Residue by residue: changes to a 63-residue binder for a bacterial RES domain protein

The target is a RES domain protein from Bacteria: MIVYRITKKWLADDLSGEGAKLYGGRWNPEGHPVVYTSESRSLAALEFYAHRSRSRHLIDLTLVQIVIPDDVEAKHLKLGDLPEGWDNYPAPDSLALIGAEWLNSKSSLSLIVPSAIVPQESNVLINPAHDEMRRVFIGEVEEFSFDRRFLA
The starting binder, a minibinder of 63 residues: MSEEDLEEVKSTLEQVAQVRGVTIPADFDFSSAEAVYDWVEQNKKKINYKYLLAYLKEFFKDQ

Predicted structure:
Amino acid sequence: MIVYRITKKWLADDLSGEGAKLYGGRWNPEGHPVVYTSESRSLAALEFYAHRSRSRHLIDLTLVQIVIPDDVEAKHLKLGDLPEGWDNYPAPDSLALIGAEWLNSKSSLSLIVPSAIVPQESNVLINPAHDEMRRVFIGEVEEFSFDRRFLA
Amino acid sequence: MSEEDLEEVKSTLEQVAQVRGVTIPADFDFSSAEAVYDWVEQNKKKINYKYLLAYLKEFFKDQ
């Protein structure tokens, strides 16, 4: 399975999940390392853009391809299994608790979740503490730039 | 420096520190070019500092 992440150039080689540990996110409490990725390049760009503060914060980016082994079954969360308001911003704390349970259990290498931005598409979480994490690797790494119409 | 730019500088350094296992001193002045550049220099062996330094300089052009 191939998934995608947009990062700053100086963090393109990182798979530790330590960045998400620092502040937490929709699916992880603070203190829980996890790697956030998207099923497509366009979704990765949209997810990154949604957190921007200013256009000059959208420079020095890379598009990182991450390769997850196909013989390791992923866990799926479906729209019908999520609480009402799961896609709110800010995210309800209950989602981070769901993610923490998955991370702590180590029940799967990856967790496939609906995107809060495009619920018909998926983001893919990777547990860096899972035994199969050693089989996850970085594929292609390319410079990425948002079209200048986003940079106004 | 705007509040958004200050938060970008702060989050950038905090994320690098977390990922690379380095520390930021308590009461660190993220708005000081000198403090930020000295921190990058002190930790350059553990961080991918050339791209990072070039990026950070964009926020301190007026200092």

Every structure, contact and outcome below is computed by a structure prediction model, not measured, and real binding may differ.

The first design carries E8L and E14Q, both on the binder's helix 1. In the starting binder, E8 rests against target H57, while E14 hydrogen-bonds to target Y23 and lies against its ring. The double mutant is predicted to bind far worse, so the starting binder remains the current lead. The model no longer settles on a placement for the pair, so there are no new contacts to read. One plausible factor is E8L, which swaps an acid for a greasy side chain beside a histidine and close to the basic target residue R54, though the two mutations are not separated.

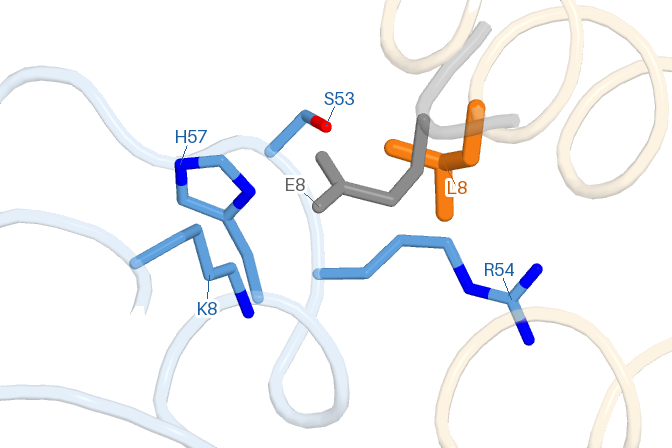
Close-up of E8L, with the old side chain in gray, the new one in orange and target residues K8, S53, R54 and H57 in blue. Only one of the repeated predictions is pictured each time, with dashes for its possible hydrogen bonds; the discussion ignores those that don't recur across predictions.

The next design changes N48H, in the loop before helix 3, and L52I, on helix 3. Both original residues sit against target W10. This design scores above the starting binder and becomes the current lead, carrying H48 and I52 forward. Both new side chains still touch W10, so the contact list hardly changes. Histidine offers an aromatic ring to the tryptophan where asparagine had only a small polar group, which may help; leucine to isoleucine is a subtler change of shape.

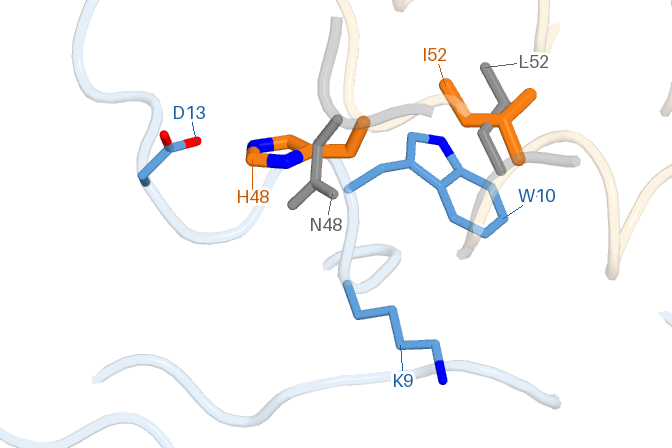
Close-up of N48H and L52I near target residues K9, W10 and D13.

Three mutations follow together: E14R and Q18A on helix 1, and Y51D on helix 3. E14 still has its hydrogen bond to target Y23, Q18 hydrogen-bonds to target E18 and also touches L22, and Y51 lies over target K9. With all three in place, the design is a better predicted binder than the current lead and replaces it. R14 and A18 keep only marginal contact with the target, so two hydrogen bonds disappear. D51, however, forms a salt bridge with K9 and also touches W10. An acid facing a lysine is a natural charge match and may account for part of the gain, but the three changes are not tested apart.

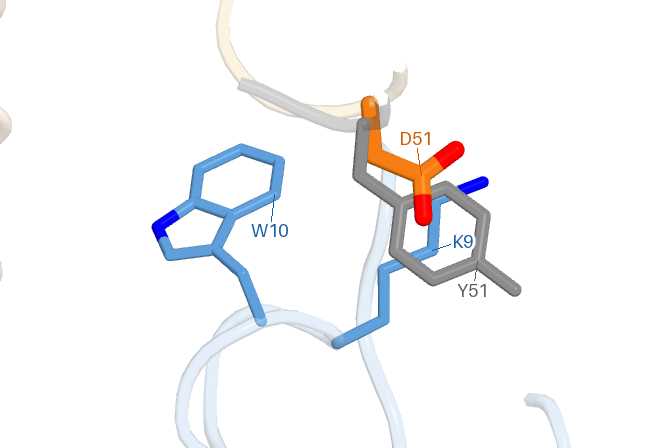
Close-up of Y51D near target residues K9 and W10.

The next design combines K10L on helix 1, H48R in the loop and Y55E on helix 3. K10 is only marginally near target Y23, and H48 sits on W10. Y55 does much more: it hydrogen-bonds to target K8 and lies against K8, W10 and I59. The combination scores far below the current lead, which stays unchanged. Again the model finds no dependable placement, so contacts cannot be compared. A likely contributor is Y55E, which removes an aromatic ring from beside W10 and puts a negative charge in a region that also holds target D60.

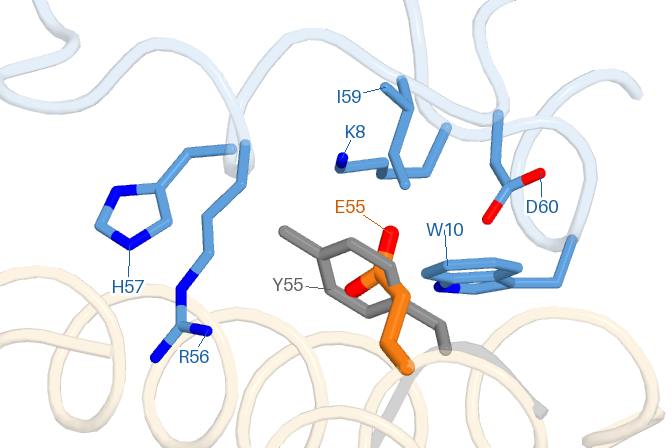
Close-up of Y55E, laid onto the earlier design's pose, near target residues K8, W10, R56, H57, I59 and D60.

Now D51L and Y55H are tried together on helix 3. D51 holds its salt bridge with target K9, and Y55 has the same contacts with K8, W10 and I59 as before. This pair is predicted to bind worse, and neither change is kept. L51 still covers K9 but cannot pair with its charge. H55 keeps W10 and I59 and gains a hydrogen bond to D60, yet loses K8. Elsewhere, E8 picks up a salt bridge with K8 and V16 reaches W10, while D5 loses its salt bridge with R54 and R20 its hydrogen bond to the backbone of W10. The smaller ring at 55 and the uncharged side chain at 51 may both cost something.

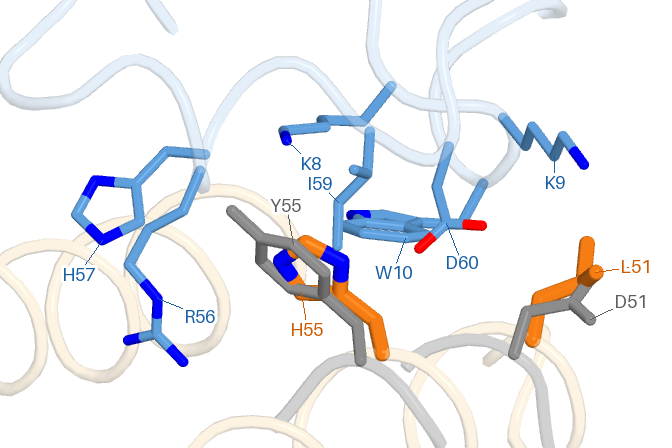
Close-up of Y55H and D51L near target residues K8, K9, W10, R56, H57, I59 and D60.

The following design brings S11E and Q15E on helix 1 and E58R near the end of helix 3. All three original residues are peripheral: S11 lies near target Y23, Q15 near L11 and L22, and E58 near R56, none with firm contact. The triple mutant is a better predicted binder and becomes the current lead, with E11, E15 and R58 carried forward. E11 remains marginal, but E15 now rests on L11 and G19. R58 lies against I59, and its backbone hydrogen-bonds to R56. S2 loses a hydrogen bond to R54, and D51 its contact with W10. The added contact from longer side chains at 15 and 58 may outweigh those losses; simple charge matching does not explain an arginine doing well beside R56.

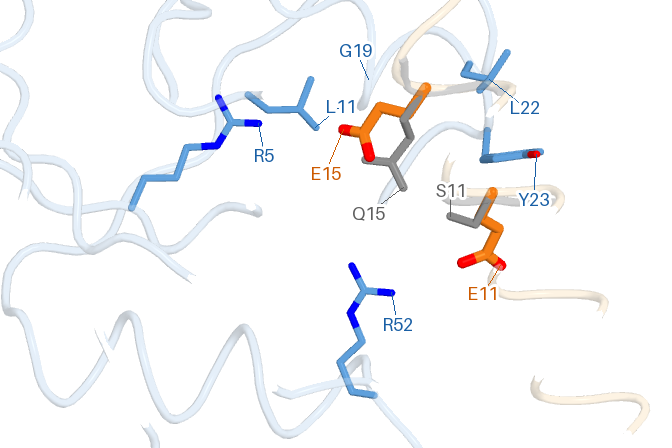
Close-up of Q15E and S11E near target residues R5, L11, G19, L22, Y23 and R52.

E8D and R14V on helix 1 are next, joined by F59Y on helix 3. E8 sits on target H57, R14 hovers near L22 and Y23, and F59 covers R56 and H57. Together they give a poorer predicted binder, and the current lead stands. The new residues do make contacts: D8 forms a salt bridge with R54 and a hydrogen bond to H57, V14 touches L22, and Y59 keeps R56 but not H57. Meanwhile the hydrogen bonds from D5 to H57, from Y55 to K8 and from the backbone of R58 to R56 all vanish. The shorter acid at 8 perhaps earns its new bonds at the expense of neighboring ones.

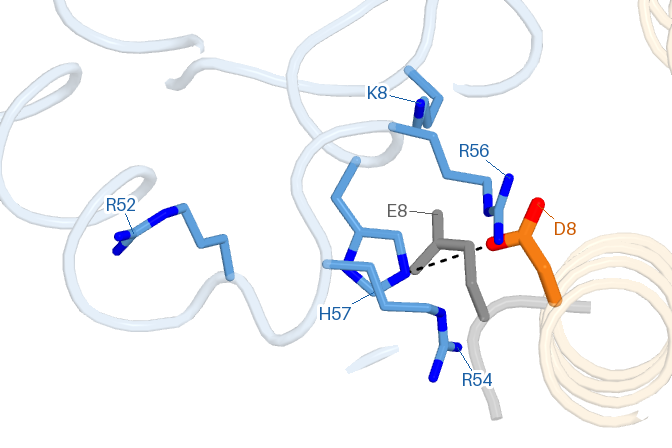
Close-up of E8D near target residues K8, R52, R54, R56 and H57.

Another trio pairs E8F and R20E on helix 1 with D51E on helix 3. Here E8 touches target H57, R20 hydrogen-bonds to the backbone of W10 and forms a salt bridge with D13, and D51 is paired with K9. The design scores far below the current lead and is set aside, with no reliable placement to inspect. R20E offers the clearest suspicion, since it replaces a partner for D13 with a like charge. Losing the acid at 8 may add to the damage.

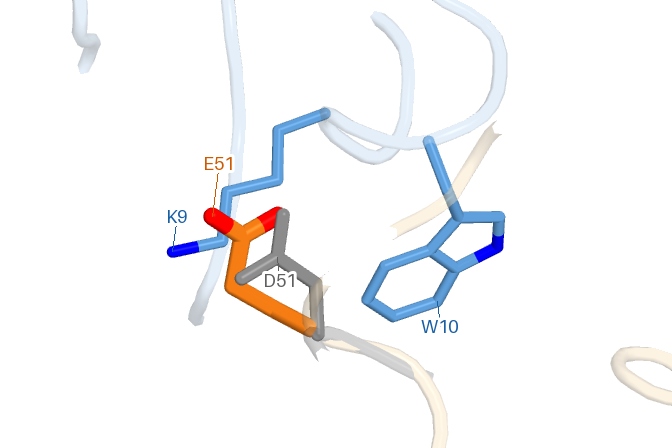
Close-up of D51E, laid onto the earlier design's pose, near target residues K9 and W10.

E15S, I52L and Y55E come next. E15 rests on target L11 and G19, I52 on W10, and Y55 on K8, W10 and I59, with its hydrogen bond to K8. The result is predicted to bind far worse, so all three are dropped. This time the placement can be read. S15 has only slight contact with L22, while L52 still sits on W10. E55 gains a salt bridge with K8 and keeps W10, but loses I59 and brings its negative charge close to D60. That repulsion, plus the lost aromatic surface, may exceed the value of the new salt bridge.

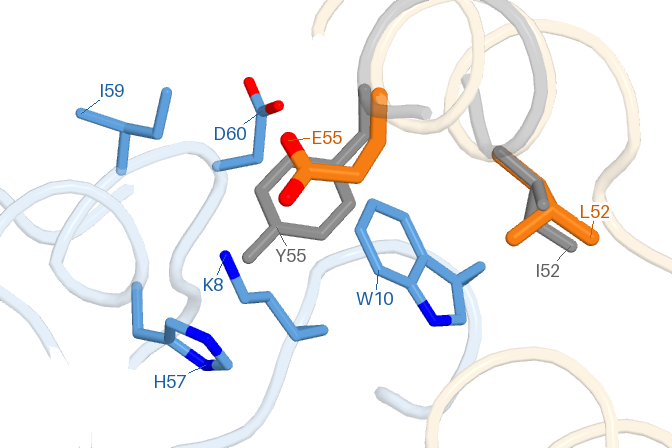
Close-up of Y55E and I52L near target residues K8, W10, H57, I59 and D60.

Two gentler swaps follow, E11D on helix 1 and D51N on helix 3. E11 is marginal to target Y23, and D51 is salt-bridged to K9. The design scores about level with the current lead, which is retained. D11 now hydrogen-bonds to Y23, and S2 regains one to R54. N51 still lies on K9 but without the charge pairing. The new hydrogen bonds may offset the lost salt bridge, or that salt bridge may be worth little in the prediction.

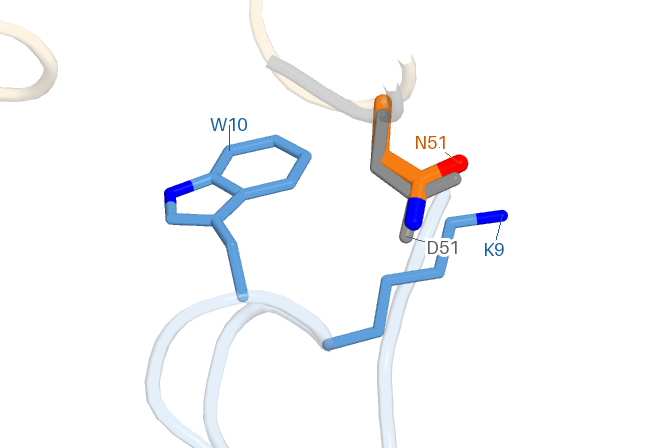
Close-up of D51N near target residues K9 and W10.

V22L, in a loop, and E34A, on helix 2, involve residues with no steady contact with the target. Their combined effect is a predicted affinity essentially equal to that of the current lead, and they are not adopted. Neither new side chain reaches the target either, which fits the flat result.

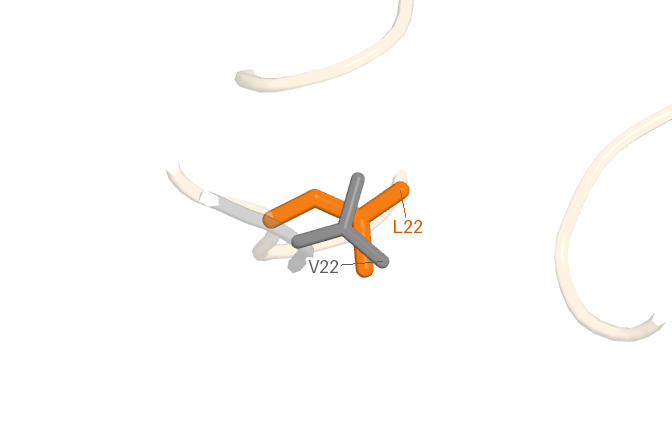
Close-up of V22L, where no target residue is close enough to be drawn.

The next set is D5S and E11N on helix 1 with I52F on helix 3. D5 forms a salt bridge with target R56 and a hydrogen bond to H57, E11 is near Y23, and I52 sits on W10. This combination is a poorer predicted binder, and the lead does not change. S5 makes no steady contact, although N11 hydrogen-bonds to Y23. F52 stays on W10, and Y49 joins it there, but H48 leaves W10 and D51 loses K9 altogether. Serine, short and uncharged, cannot replace the acid's pairing with R56; the bulkier ring at 52 may also disturb its neighbors.

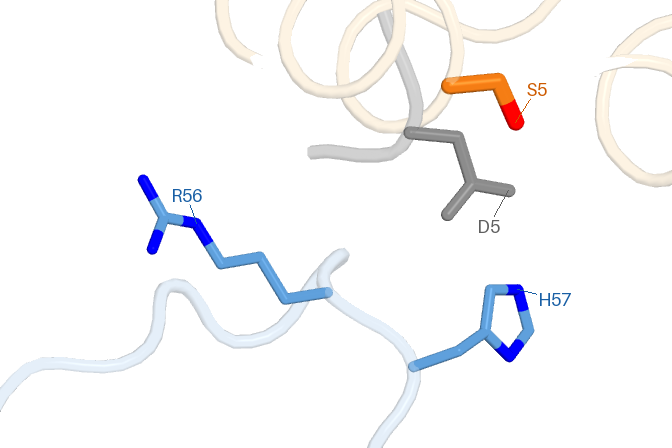
Close-up of D5S near target residues R56 and H57.

D5Q, D51E and Y55L are then combined. D5 pairs with target R56 and H57, D51 with K9, and Y55 with K8, W10 and I59. The prediction is far worse than for the current lead, which holds its place. Q5 makes no steady contact, E51 touches K9 without a salt bridge, and L55 reaches only W10. E8 gains a hydrogen bond to H57 and a contact with S55, but R58 loses both its contacts and F59 leaves R56. Losing the charge at 5 and the tyrosine's ring and hydroxyl at 55 together probably strips away much of the interface.

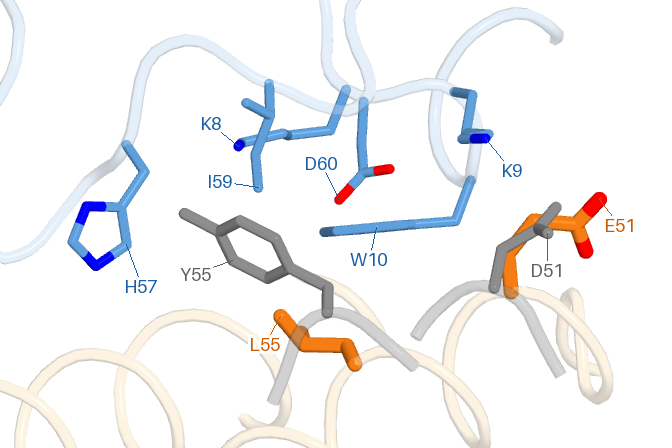
Close-up of Y55L and D51E near target residues K8, K9, W10, H57, I59 and D60.

E4D, I52L and F59L touch both ends of the interface. E4 has a salt bridge with target R54, I52 lies on W10, and F59 covers R56 and H57. The design is predicted to bind about as well as the current lead, which remains in place. D4 is only marginally near R54 and R56, L52 keeps W10, and L59 keeps H57 alone. Y55 gains H57, while E8 loses it, and D51 and the backbone of R58 lose their bonds to K9 and R56. With so much lost, the contacts do not explain why the score holds steady.

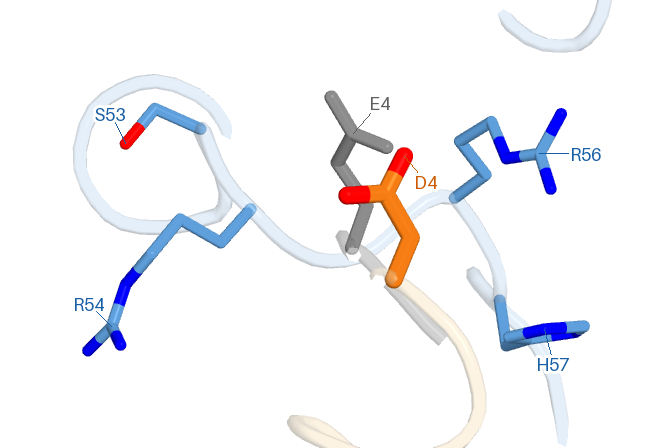
Close-up of E4D near target residues S53, R54, R56 and H57.

Next, E11L on helix 1 accompanies Y55F on helix 3. E11 is marginal to target Y23, and Y55 combines its hydrogen bond to K8 with contacts to K8, W10 and I59. The pair scores below the current lead and is not kept. L11 now touches Y23 and R54, and F55 keeps all three of the tyrosine's neighbors and adds H57. What it lacks is the hydroxyl, and so the hydrogen bond to K8. D5 also loses its salt bridge with R56 and its hydrogen bond to H57. More contact at 11 and 55 does not appear to make up for the lost polar bonds.

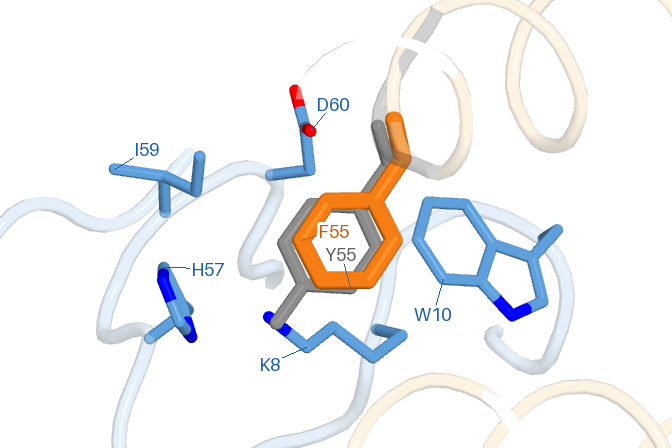
Close-up of Y55F near target residues K8, W10, H57, I59 and D60.

E15K and R58W form another pair. E15 rests on target L11 and G19, while R58 lies on I59 and its backbone hydrogen-bonds to R56. The double mutant is predicted to bind far worse, leaving the current lead in place. K15 moves to Y23, and W58 makes no steady contact at all. D5 also loses its hydrogen bond to H57, and Y55 its contact with K8. Tryptophan's bulk may fit poorly where the flexible arginine lay along I59, but the reversed charge at 15 could matter too.

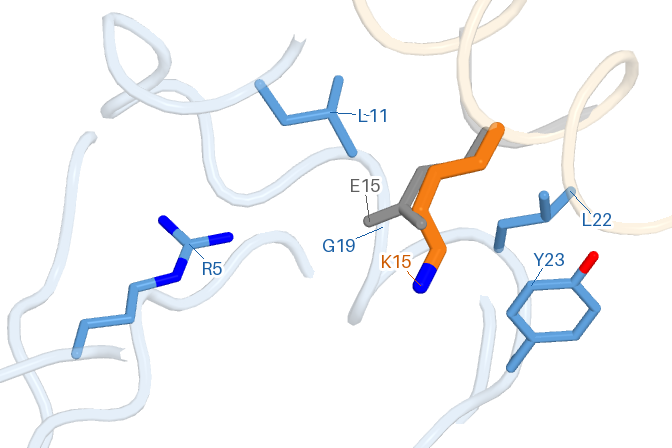
Close-up of E15K near target residues R5, L11, G19, L22 and Y23.

The overall best is therefore the design that introduced S11E, Q15E and E58R, which also carries N48H, L52I, E14R, Q18A and Y51D. It is predicted to bind far better than the starting binder: MSEEDLEEVKETLREVAAVRGVTIPADFDFSSAEAVYDWVEQNKKKIHYKDILAYLKRFFKDQ

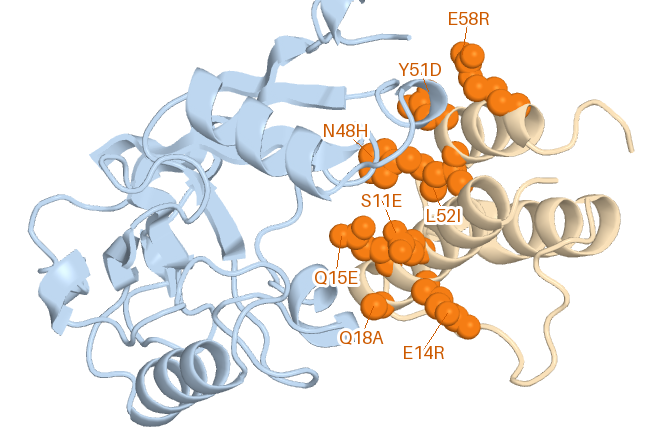
The whole final complex, with the target in pale blue, the binder in pale orange and the side chains that differ from the start as orange spheres.

Taken together, the predictions favor a binder that surrounds target W10 and answers the charges around it. Position 55 wants tyrosine, with both its ring and its hydroxyl: glutamate, histidine, leucine and phenylalanine all appear only in poorer designs, though always with other mutations. Near target R54, R56 and H57, the predictions favor acids at 5 and 8. Serine and glutamine at 5, and leucine, phenylalanine and even the shorter aspartate at 8, all occur in designs that score lower. Position 4 is more forgiving, since aspartate there comes with no predicted loss.

Against W10, histidine at 48 and isoleucine at 52 belong to the best design, and leucine at 52 also appears in a design that holds level. Arginine at 20 suits target D13, and an acid there is best avoided. At 51, aspartate suits K9, but asparagine does about as well in its one test, so a polar side chain may be enough. Glutamate at 15 and arginine at 58 arrive with a predicted gain, while serine or lysine at 15 and tryptophan at 58 come with large losses. Phenylalanine at 59 covers R56 and H57, though leucine may serve too. Above all, a new contact is worth little if it costs the established ones around it, and because most mutations were tested in groups, each of these preferences remains provisional.